# Mutations in a minibinder designed against a Moraxella DUF4298 protein

The target is a DUF4298 domain-containing protein from Moraxella, and the sequence used may represent just one domain.

Target sequence: MDQIKQLQAKLDETQALYREWLSAKQKADEAYAAIVHAMAVMAKLEAAYFDDAFMQLHDADAKGLLDTRTPGEHSVLSEDAVYNALIDKEQLLWAHLKLCIEHLQR

The site is largely helical, with exposed aromatic and aliphatic side chains, many acidic residues and a few lysines. The binder has 76 residues and presents two helices to it.

Starting binder sequence: QSFTSAVIQALRAYLQRMNEKFRSAAARAAASAGPKSASAQYWRRKAKRYQKYSEEKEEEIKDLKRELEDLERQLQ

A model of the two together, with the target as the first chain:
């Protein structure tokens, strides 16, 4: 009787852990899709940032020729906005690489 | 080529490509708009900043390499 109650408790605990894993895995899959999308957007932003046209934007802005107002966010022509976004992308990827290495090397 | 070697090489290649992009942007801005233009000065600052960042990241890569080599030995 007591052994059966202990076995039932172990089963219930294991079942709850499995359920929690399934829920966490679903959220992880959604996050992965969001990261894939973010990388695609960042690739386009990087291409624009390093393009010769971006240099022309900077010089035109220095001459007062552009309307750079963008309420609630930093201008892409500000000192650090796009640069910091590139660093943030690298840090995100680095963190995920280390996570994968930690768990896939056994 | 080991997994560790491949990962480390890819990380270093990425840093090299990014440094090349920043240096190229600085050179092109200086050639196009002149070395004292706003764009030339901006890209010169970013190229210097990324170079320093990449040097700091190289030290992290060396630490990662040691960690990966140790783990590979444990698996043998």
């Amino acid at each position: 009787m007591d052994q059966i109650k202990q076995l039932q408790a172990k089963l219930d605990e294991t079942q709850a852990l499995y359920r929690e894993w399934l829920s966490a895995k679903q959220k992880a899959d959604e996050a992965y899709a969001a990261i894939v999308h973010a990388m695609a957007v960042m690739a386009k932003l990087e291409a624009a940032y390093f393009d010769d046209a971006f240099m022309q934007l900077h010089d035109a802005d220095a001459k007062g020729l552009l309307d750079t107002r963008t309420p609630g966010e930093h201008s892409v022509l500000s000192e650090d906005a796009v640069y910091n976004a590139l660093i943030d992308k690298e840090q995100l990827l680095w963190a995920h690489l280390k996570l994968c290495i930690e768990h896939l090397q056994r | 080529q080991s997994f560790t070697s491949a990962v480390i090489q890819a990380l270093r290649a990425y840093l090299q490509r990014m440094n090349e992009k920043f240096r190229s942007a600085a050179a092109r801005a200086a050639a196009s708009a002149g070395p004292k233009s706003a764009s030339a000065q901006y890209w010169r600052r970013k190229a210097k900043r990324y170079q320093k960042y990449s040097e700091e990241k190289e030290e992290e890569i060396k630490d990662l390499k040691r960690e990966l080599e140790d783990l590979e030995r444990q698996l043998q």

All structures and outcomes are computed, with each effect inferred by comparing predicted interfaces, and none is measured. Every step mutates the binder, beginning from the best design so far.

## Tyr42 to His and Tyr53 to Arg

Versus the starting design, this variant is predicted to be an equally good binder. On the second helix, Tyr42 hydrogen-bonds to target Tyr49 and packs against that residue, His58 and Glu79; histidine retains only the His58 contact. Arg53 still lies against target Ile87 and replaces a hydrogen bond to target Glu90 with a salt bridge. The two effects may offset each other, and neither mutation is kept.

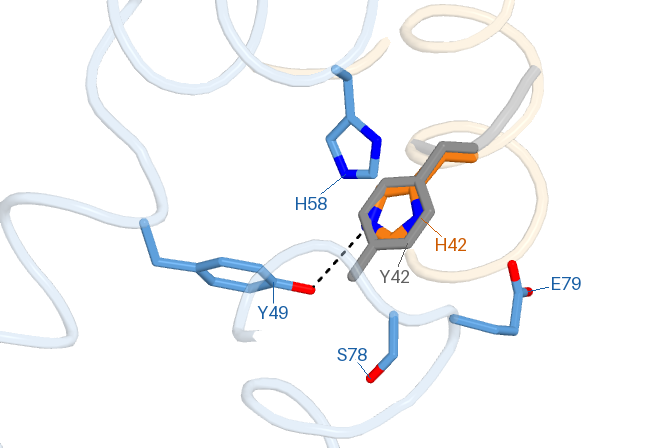
Tyr42 to His, with the old side chain in gray, the new one in orange, and target Tyr49, His58, Ser78 and Glu79 in blue. Each close-up shows one of several predicted models, with close polar atoms joined by dashes; the discussion ignores those that don't recur across predictions.

## Arg49 to Tyr and Lys57 to Thr

The complex bearing these mutations is likely no tighter or looser than before. Tyr49 of the binder preserves packing on target Tyr83 but gives up arginine's salt bridge to Asp80 and hydrogen bond to Asn84. Further along the second helix, Thr57 rests against target Trp94, which lysine only grazes. The starting design stays.

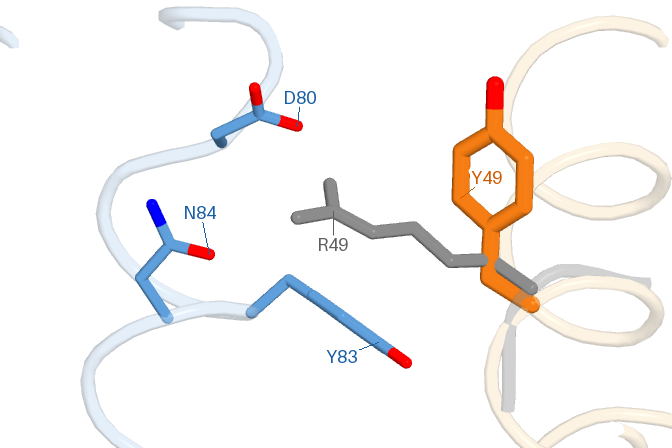
Arg49 to Tyr beside target Asp80, Tyr83 and Asn84.

## Phe3 to Leu and Glu56 to Arg

In silico, this pair looks neutral and is set aside. Neither position, one on each helix, makes a lasting target contact before or after, which may explain why even a charge reversal passes unnoticed.

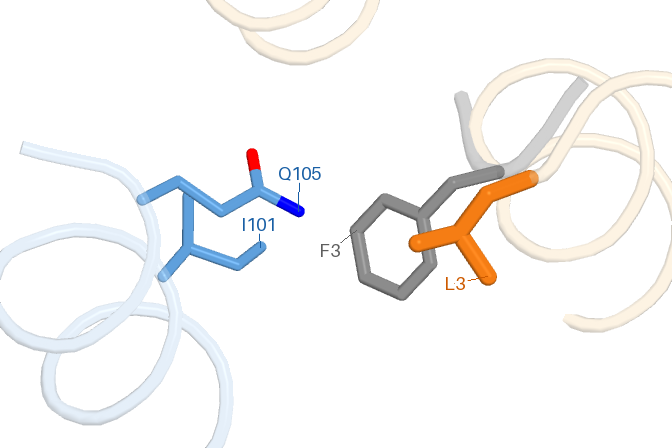
Phe3 to Leu, shown with target Ile101 and Gln105.

## Glu59 to Pro and Glu60 to Asp

The computed result is a probable gain in affinity. Position 59 stays off the interface, while the shorter Asp60 packs against target Trp94, which glutamate scarcely reaches. Binder Leu64 also gains contact with target Leu97. Proline tends to bend helices and might reposition this stretch of the second helix, but the two contributions cannot be separated. Both mutations are carried forward.

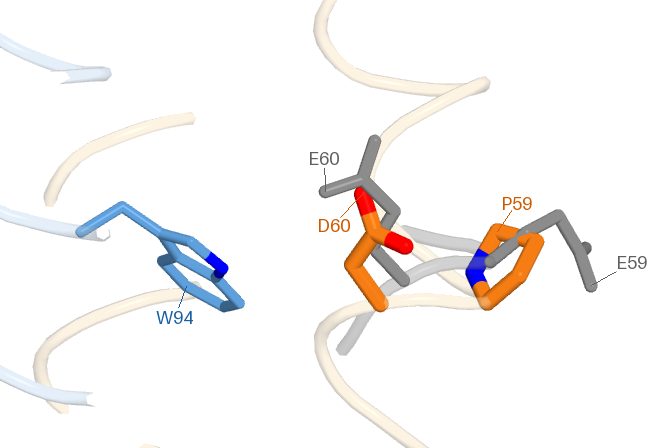
Glu59 to Pro and Glu60 to Asp near target Trp94.

## Tyr53 to Ser and Lys57 to Arg

Versus the best design so far, this variant is expected to bind equally well. The small Ser53 loses tyrosine's hydrogen bond to target Glu90 and most of its contact with Ile87. Arg57 settles against target Trp94, an aromatic surface suited to arginine's flat, charged end, and may compensate. The pair is not retained.

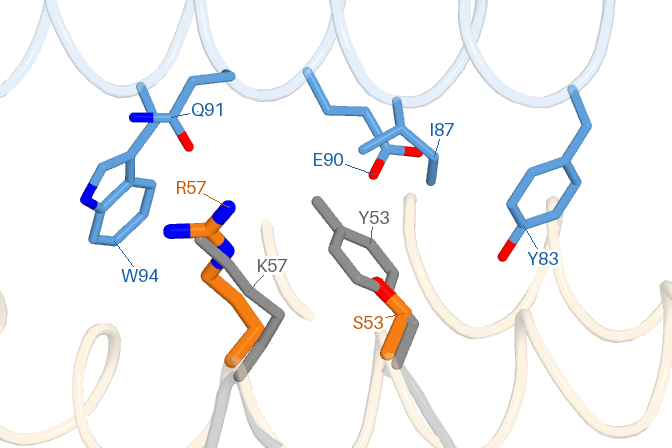
Tyr53 to Ser and Lys57 to Arg with target Tyr83, Ile87, Glu90, Gln91 and Trp94.

## Lys21 to Arg and Lys46 to Met

Predicted affinity goes down, and the variant is discarded. Arg21, on the first helix, stays against target Phe50 and adds a salt bridge to Glu46. Met46, on the second, preserves packing on target Glu79 and Tyr83 but loses lysine's salt bridges to Glu79 and Asp80 and its hydrogen bond to the Glu79 backbone. Removing a positive charge from this acidic loop is the more plausible cause.

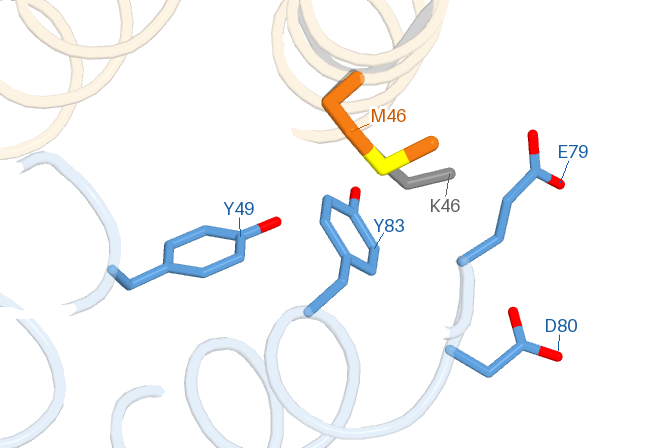
Lys46 to Met facing target Tyr49, Glu79, Asp80 and Tyr83.

## Ser39 to Ile and Tyr42 to Phe

Versus the best design so far, this variant is predicted to be the weaker binder. Near the start of the second helix, Ile39 packs on target Met55 and His58 but loses both of serine's hydrogen bonds to Asp59. Phe42 exchanges target Tyr49 for Phe54, lacking the hydroxyl that bonded to the former. Binder Arg28 and Ala29 also leave target Met55. The new nonpolar contacts apparently cannot make up for these losses, and both mutations are dropped.

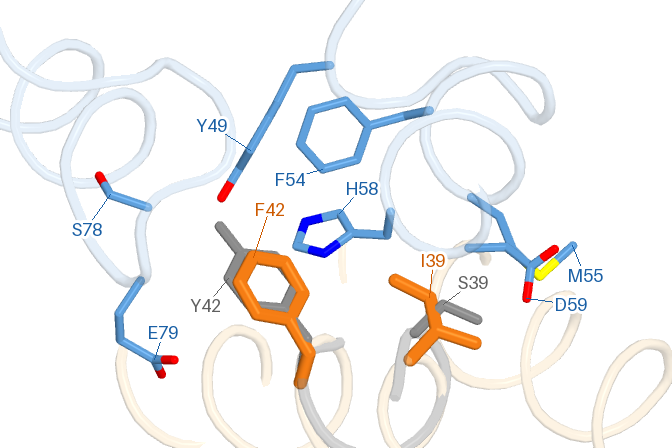
Ser39 to Ile and Tyr42 to Phe among target Tyr49, Phe54, Met55, His58, Asp59 and Glu79.

## Tyr42 to Asn and Ile61 to Trp

The modelled complex is likely much looser than with the best design so far, which stands. Asn42 holds none of tyrosine's contacts, and the bulky Trp61 fails to maintain isoleucine's packing on target Trp94. Binder Ala38 and Ser39 also lose their backbone hydrogen bonds to target Asp59. Since histidine and phenylalanine at 42 both keep contact with target His58, a ring may be useful there, although Trp61 could contribute as much to the decline.

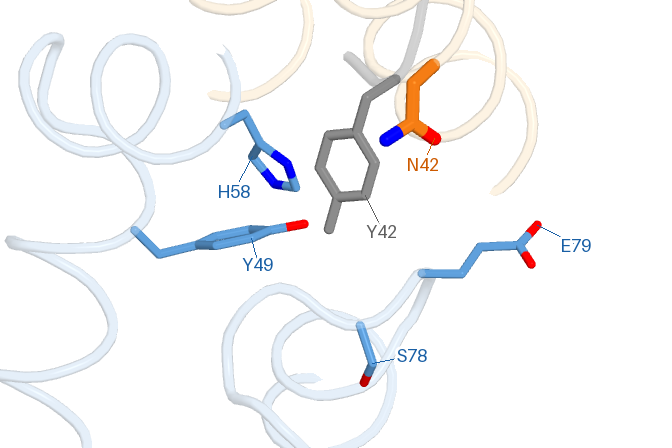
Tyr42 to Asn with target Tyr49, His58, Ser78 and Glu79.

## Arg49 to Lys and Glu67 to Ser

In silico, these mutations appear to leave binding unchanged and are not adopted. Lys49 reproduces arginine's salt bridge to target Asp80 and packing on Tyr83, as befits another long, basic side chain. Late in the second helix, Glu67 only brushes target Ile101 and Gln105, whereas Ser67 makes a backbone hydrogen bond to Gln105.

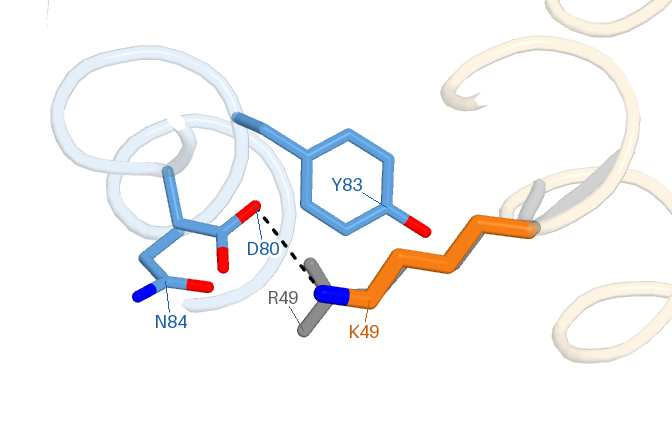
Arg49 to Lys beside target Asp80, Tyr83 and Asn84.

## Leu11 to Ile and Trp43 to Phe

The prediction here is a gain in affinity. Ile11, on the first helix, packs against target Trp94 as leucine does. Phe43 keeps tryptophan's contacts with target Tyr49, Phe50 and Met55 and adds Phe54, suggesting that a smaller ring fits this hydrophobic patch more closely. Binder Lys57 and Glu67 also gain packing on target Trp94 and Lys98, respectively. Neither mutation is tested alone, and both enter the best design so far.

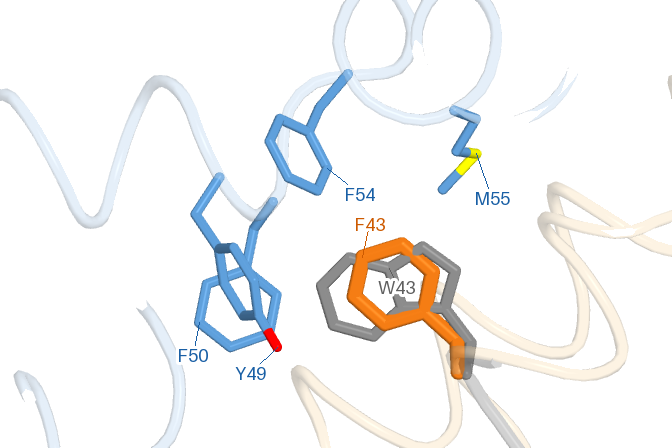
Trp43 to Phe against target Tyr49, Phe50, Phe54 and Met55.

## Met18 to Tyr and Ser37 to Gln

Versus the best design so far, this variant is computed to bind about as well. Tyr18, on the first helix, retains methionine's packing on target Glu46 and Phe50, reaches Leu86, and hydrogen-bonds to Glu46 and Lys89. However, binder Tyr14 loses its hydrogen bond to target Glu90, and binder Lys21 its salt bridge, so the gains may cancel. Loop position 37 hardly meets target Asp59 in either form. Neither mutation is kept.

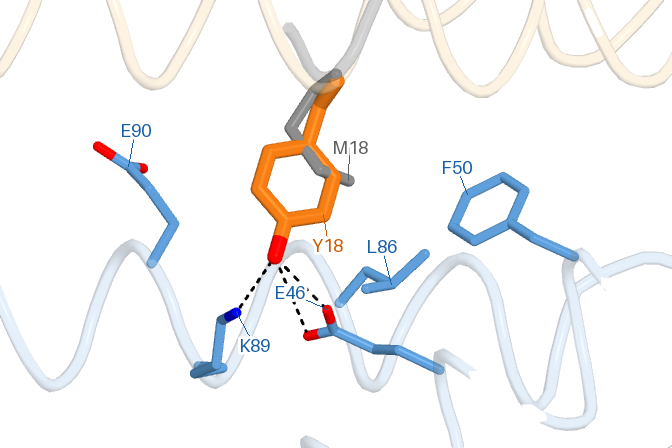
Met18 to Tyr with target Glu46, Phe50, Leu86, Lys89 and Glu90.

## Ala33 to Arg and Arg49 to Leu

Predicted affinity falls sharply, and the variant is rejected. It cannot be placed reliably on the target, so contacts cannot explain the result. Beforehand, Ala33 on the first helix just skims target Asp59, while Arg49 engages target Asp80, Tyr83 and Asn84. Tyrosine at 49 is tolerated in an earlier pair, so losing that charge alone seems an insufficient explanation.

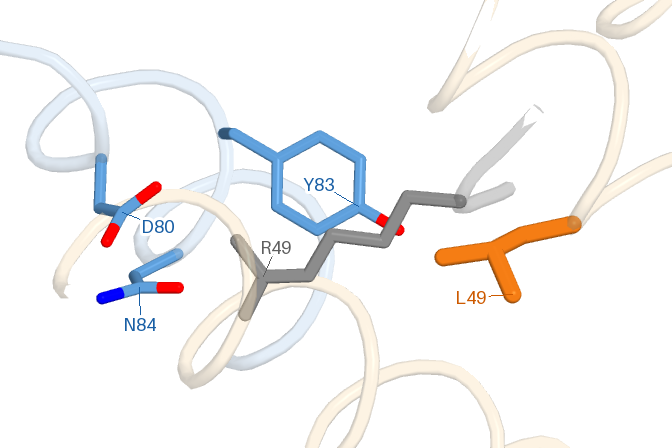
Arg49 to Leu, with the variant overlaid on the earlier design's pose, near target Asp80, Tyr83 and Asn84.

## Ala13 to Ser and Glu67 to Ser

This variant is predicted to be as good a binder as the best design so far, which remains in place. Position 13, on the first helix, has no persistent target contact either way. Glu67 now packs on target Lys98 and forms a salt bridge with it; serine trades both for a backbone hydrogen bond to target Gln105.

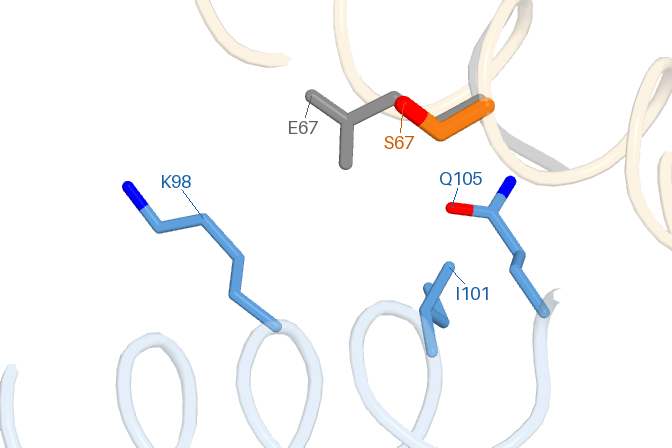
Glu67 to Ser with target Lys98, Ile101 and Gln105.

## Ala6 to Arg and Glu67 to Ser

The modelled complex is likely no different in strength, and the pair is left out. Position 6 remains clear of the target, and Ser67 makes the same exchange of target Lys98 for Gln105. The repeated result suggests that this salt bridge is dispensable.

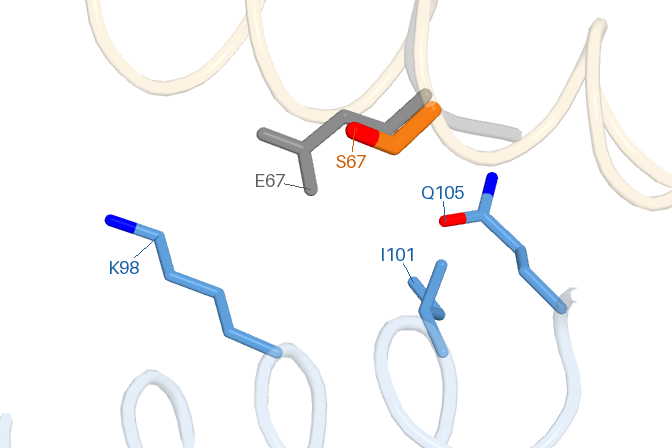
Glu67 to Ser, again shown with target Lys98, Ile101 and Gln105.

## Ala38 to Pro and Leu64 to Arg

In silico, this looks like a weaker binder, and it is not kept. Pro38 touches target Ala62 but, having no amide hydrogen, loses the backbone bond to Asp59. Leu64 lies against target Trp94, Leu97 and Ile101; arginine retains only Trp94 of these and brings its positive charge close to target Lys98, which binder Glu67 releases. The lost hydrogen bond, reduced hydrophobic packing and repulsion could each contribute.

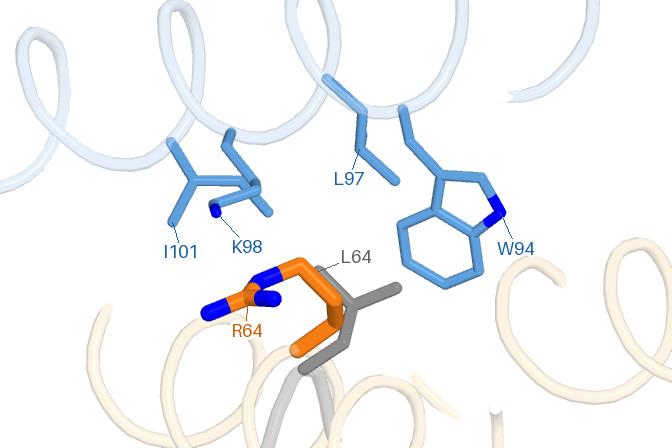
Leu64 to Arg among target Trp94, Leu97, Lys98 and Ile101.

## Lys21 to Gln and Asp60 to Lys

The calculation indicates no real difference in affinity. Gln21 keeps the packing on target Phe50 without the salt bridge to Glu46, and Lys60 largely withdraws from target Trp94. Neither lost interaction appears essential, and the best design so far is unchanged.

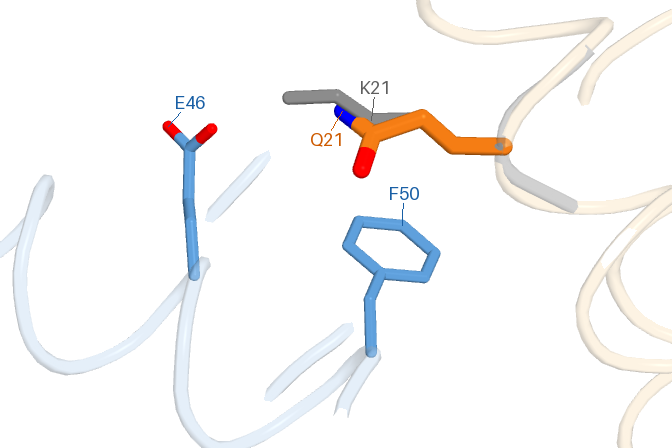
Lys21 to Gln beside target Glu46 and Phe50.

## Phe43 to Tyr and Tyr53 to Arg

Versus the best design so far, this variant is predicted to bind better, and both mutations are carried forward. Tyr43 gives up target Phe50 and Phe54 but stays against Tyr49 and Met55, adding a hydrogen bond to the Tyr49 backbone. Arg53 keeps contact with target Ile87 and both packs on Glu90 and forms a salt bridge with it. Arg53 gives no net gain when paired with His42 earlier, but that does not establish which mutation matters here.

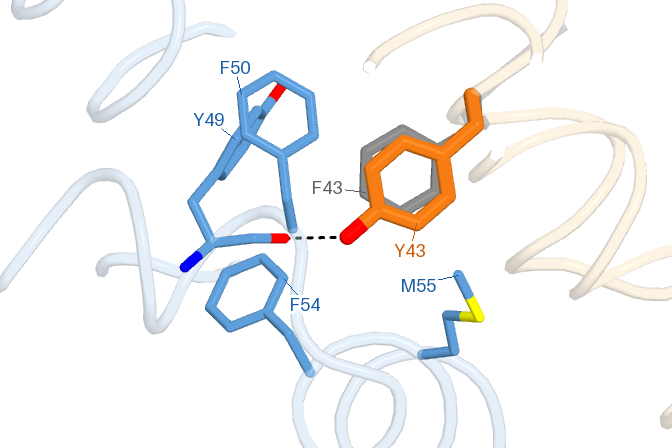
Phe43 to Tyr with target Tyr49, Phe50, Phe54 and Met55.

## Phe22 to Leu and Lys46 to Glu

Predicted affinity drops steeply, and the variant is discarded. Leu22, on the first helix, keeps target Tyr49 and Phe50 but loses Tyr83. Glu46 of the binder stays against target Tyr83 and hydrogen-bonds to Tyr49, but forfeits all of lysine's interactions with Glu79 and Asp80. An acid is probably repelled by this loop, consistent with the decline seen alongside Met46, though Leu22 may share responsibility.

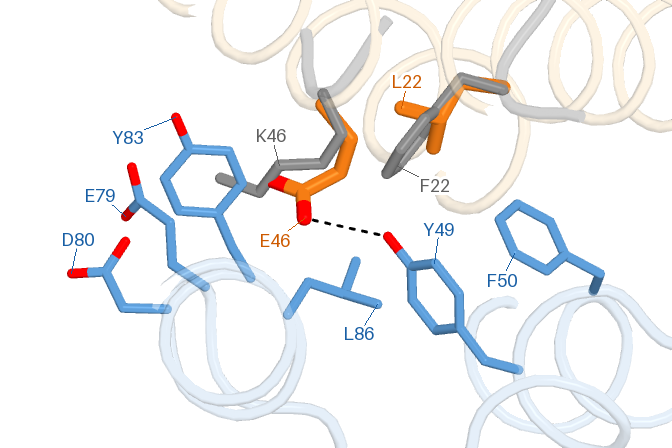
Phe22 to Leu and Lys46 to Glu with target Tyr49, Phe50, Glu79, Asp80, Tyr83 and Leu86.

## The resulting design and the target's preferences

The best design overall carries Leu11 to Ile, Trp43 to Tyr (by way of Phe), Tyr53 to Arg, Glu59 to Pro and Glu60 to Asp. Its interface is modelled with confidence, and it is predicted to bind far better than the starting design.

Final binder sequence: QSFTSAVIQAIRAYLQRMNEKFRSAAARAAASAGPKSASAQYYRRKAKRYQKRSEEKEPDIKDLKRELEDLERQLQ

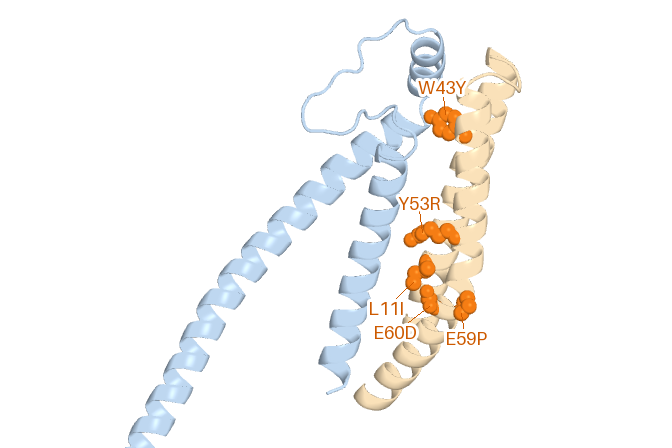
The final complex, with the target in pale blue, the binder in pale orange and side chains that differ from the start as orange spheres.

Because the mutations come in pairs, preferences at single positions remain inferences. The predictions favor aromatic binder residues at 22, 42 and 43 against the target patch around Tyr49, Phe50 and Met55, with tyrosine at 42 and tyrosine or phenylalanine at 43. Ala38 and Ser39 supply hydrogen bonds to target Asp59. Basic side chains suit the target's acids, especially binder Lys46 at Glu79 and Asp80, with Arg53 at Glu90. Aliphatic residues at binder positions 11 and 64 cover target Trp94, and the Pro59 and Asp60 pair is favored nearby.

Binder positions 3, 6, 13, 21, 56 and 67 appear tolerant of the changes tried. The predictions argue against removing or reversing the charge at 46, disrupting the hydrogen bonds at 38 and 39, or placing a positive charge at 64 beside target Lys98. They also strongly disfavor combining Asn42 with Trp61, or Arg33 with Leu49.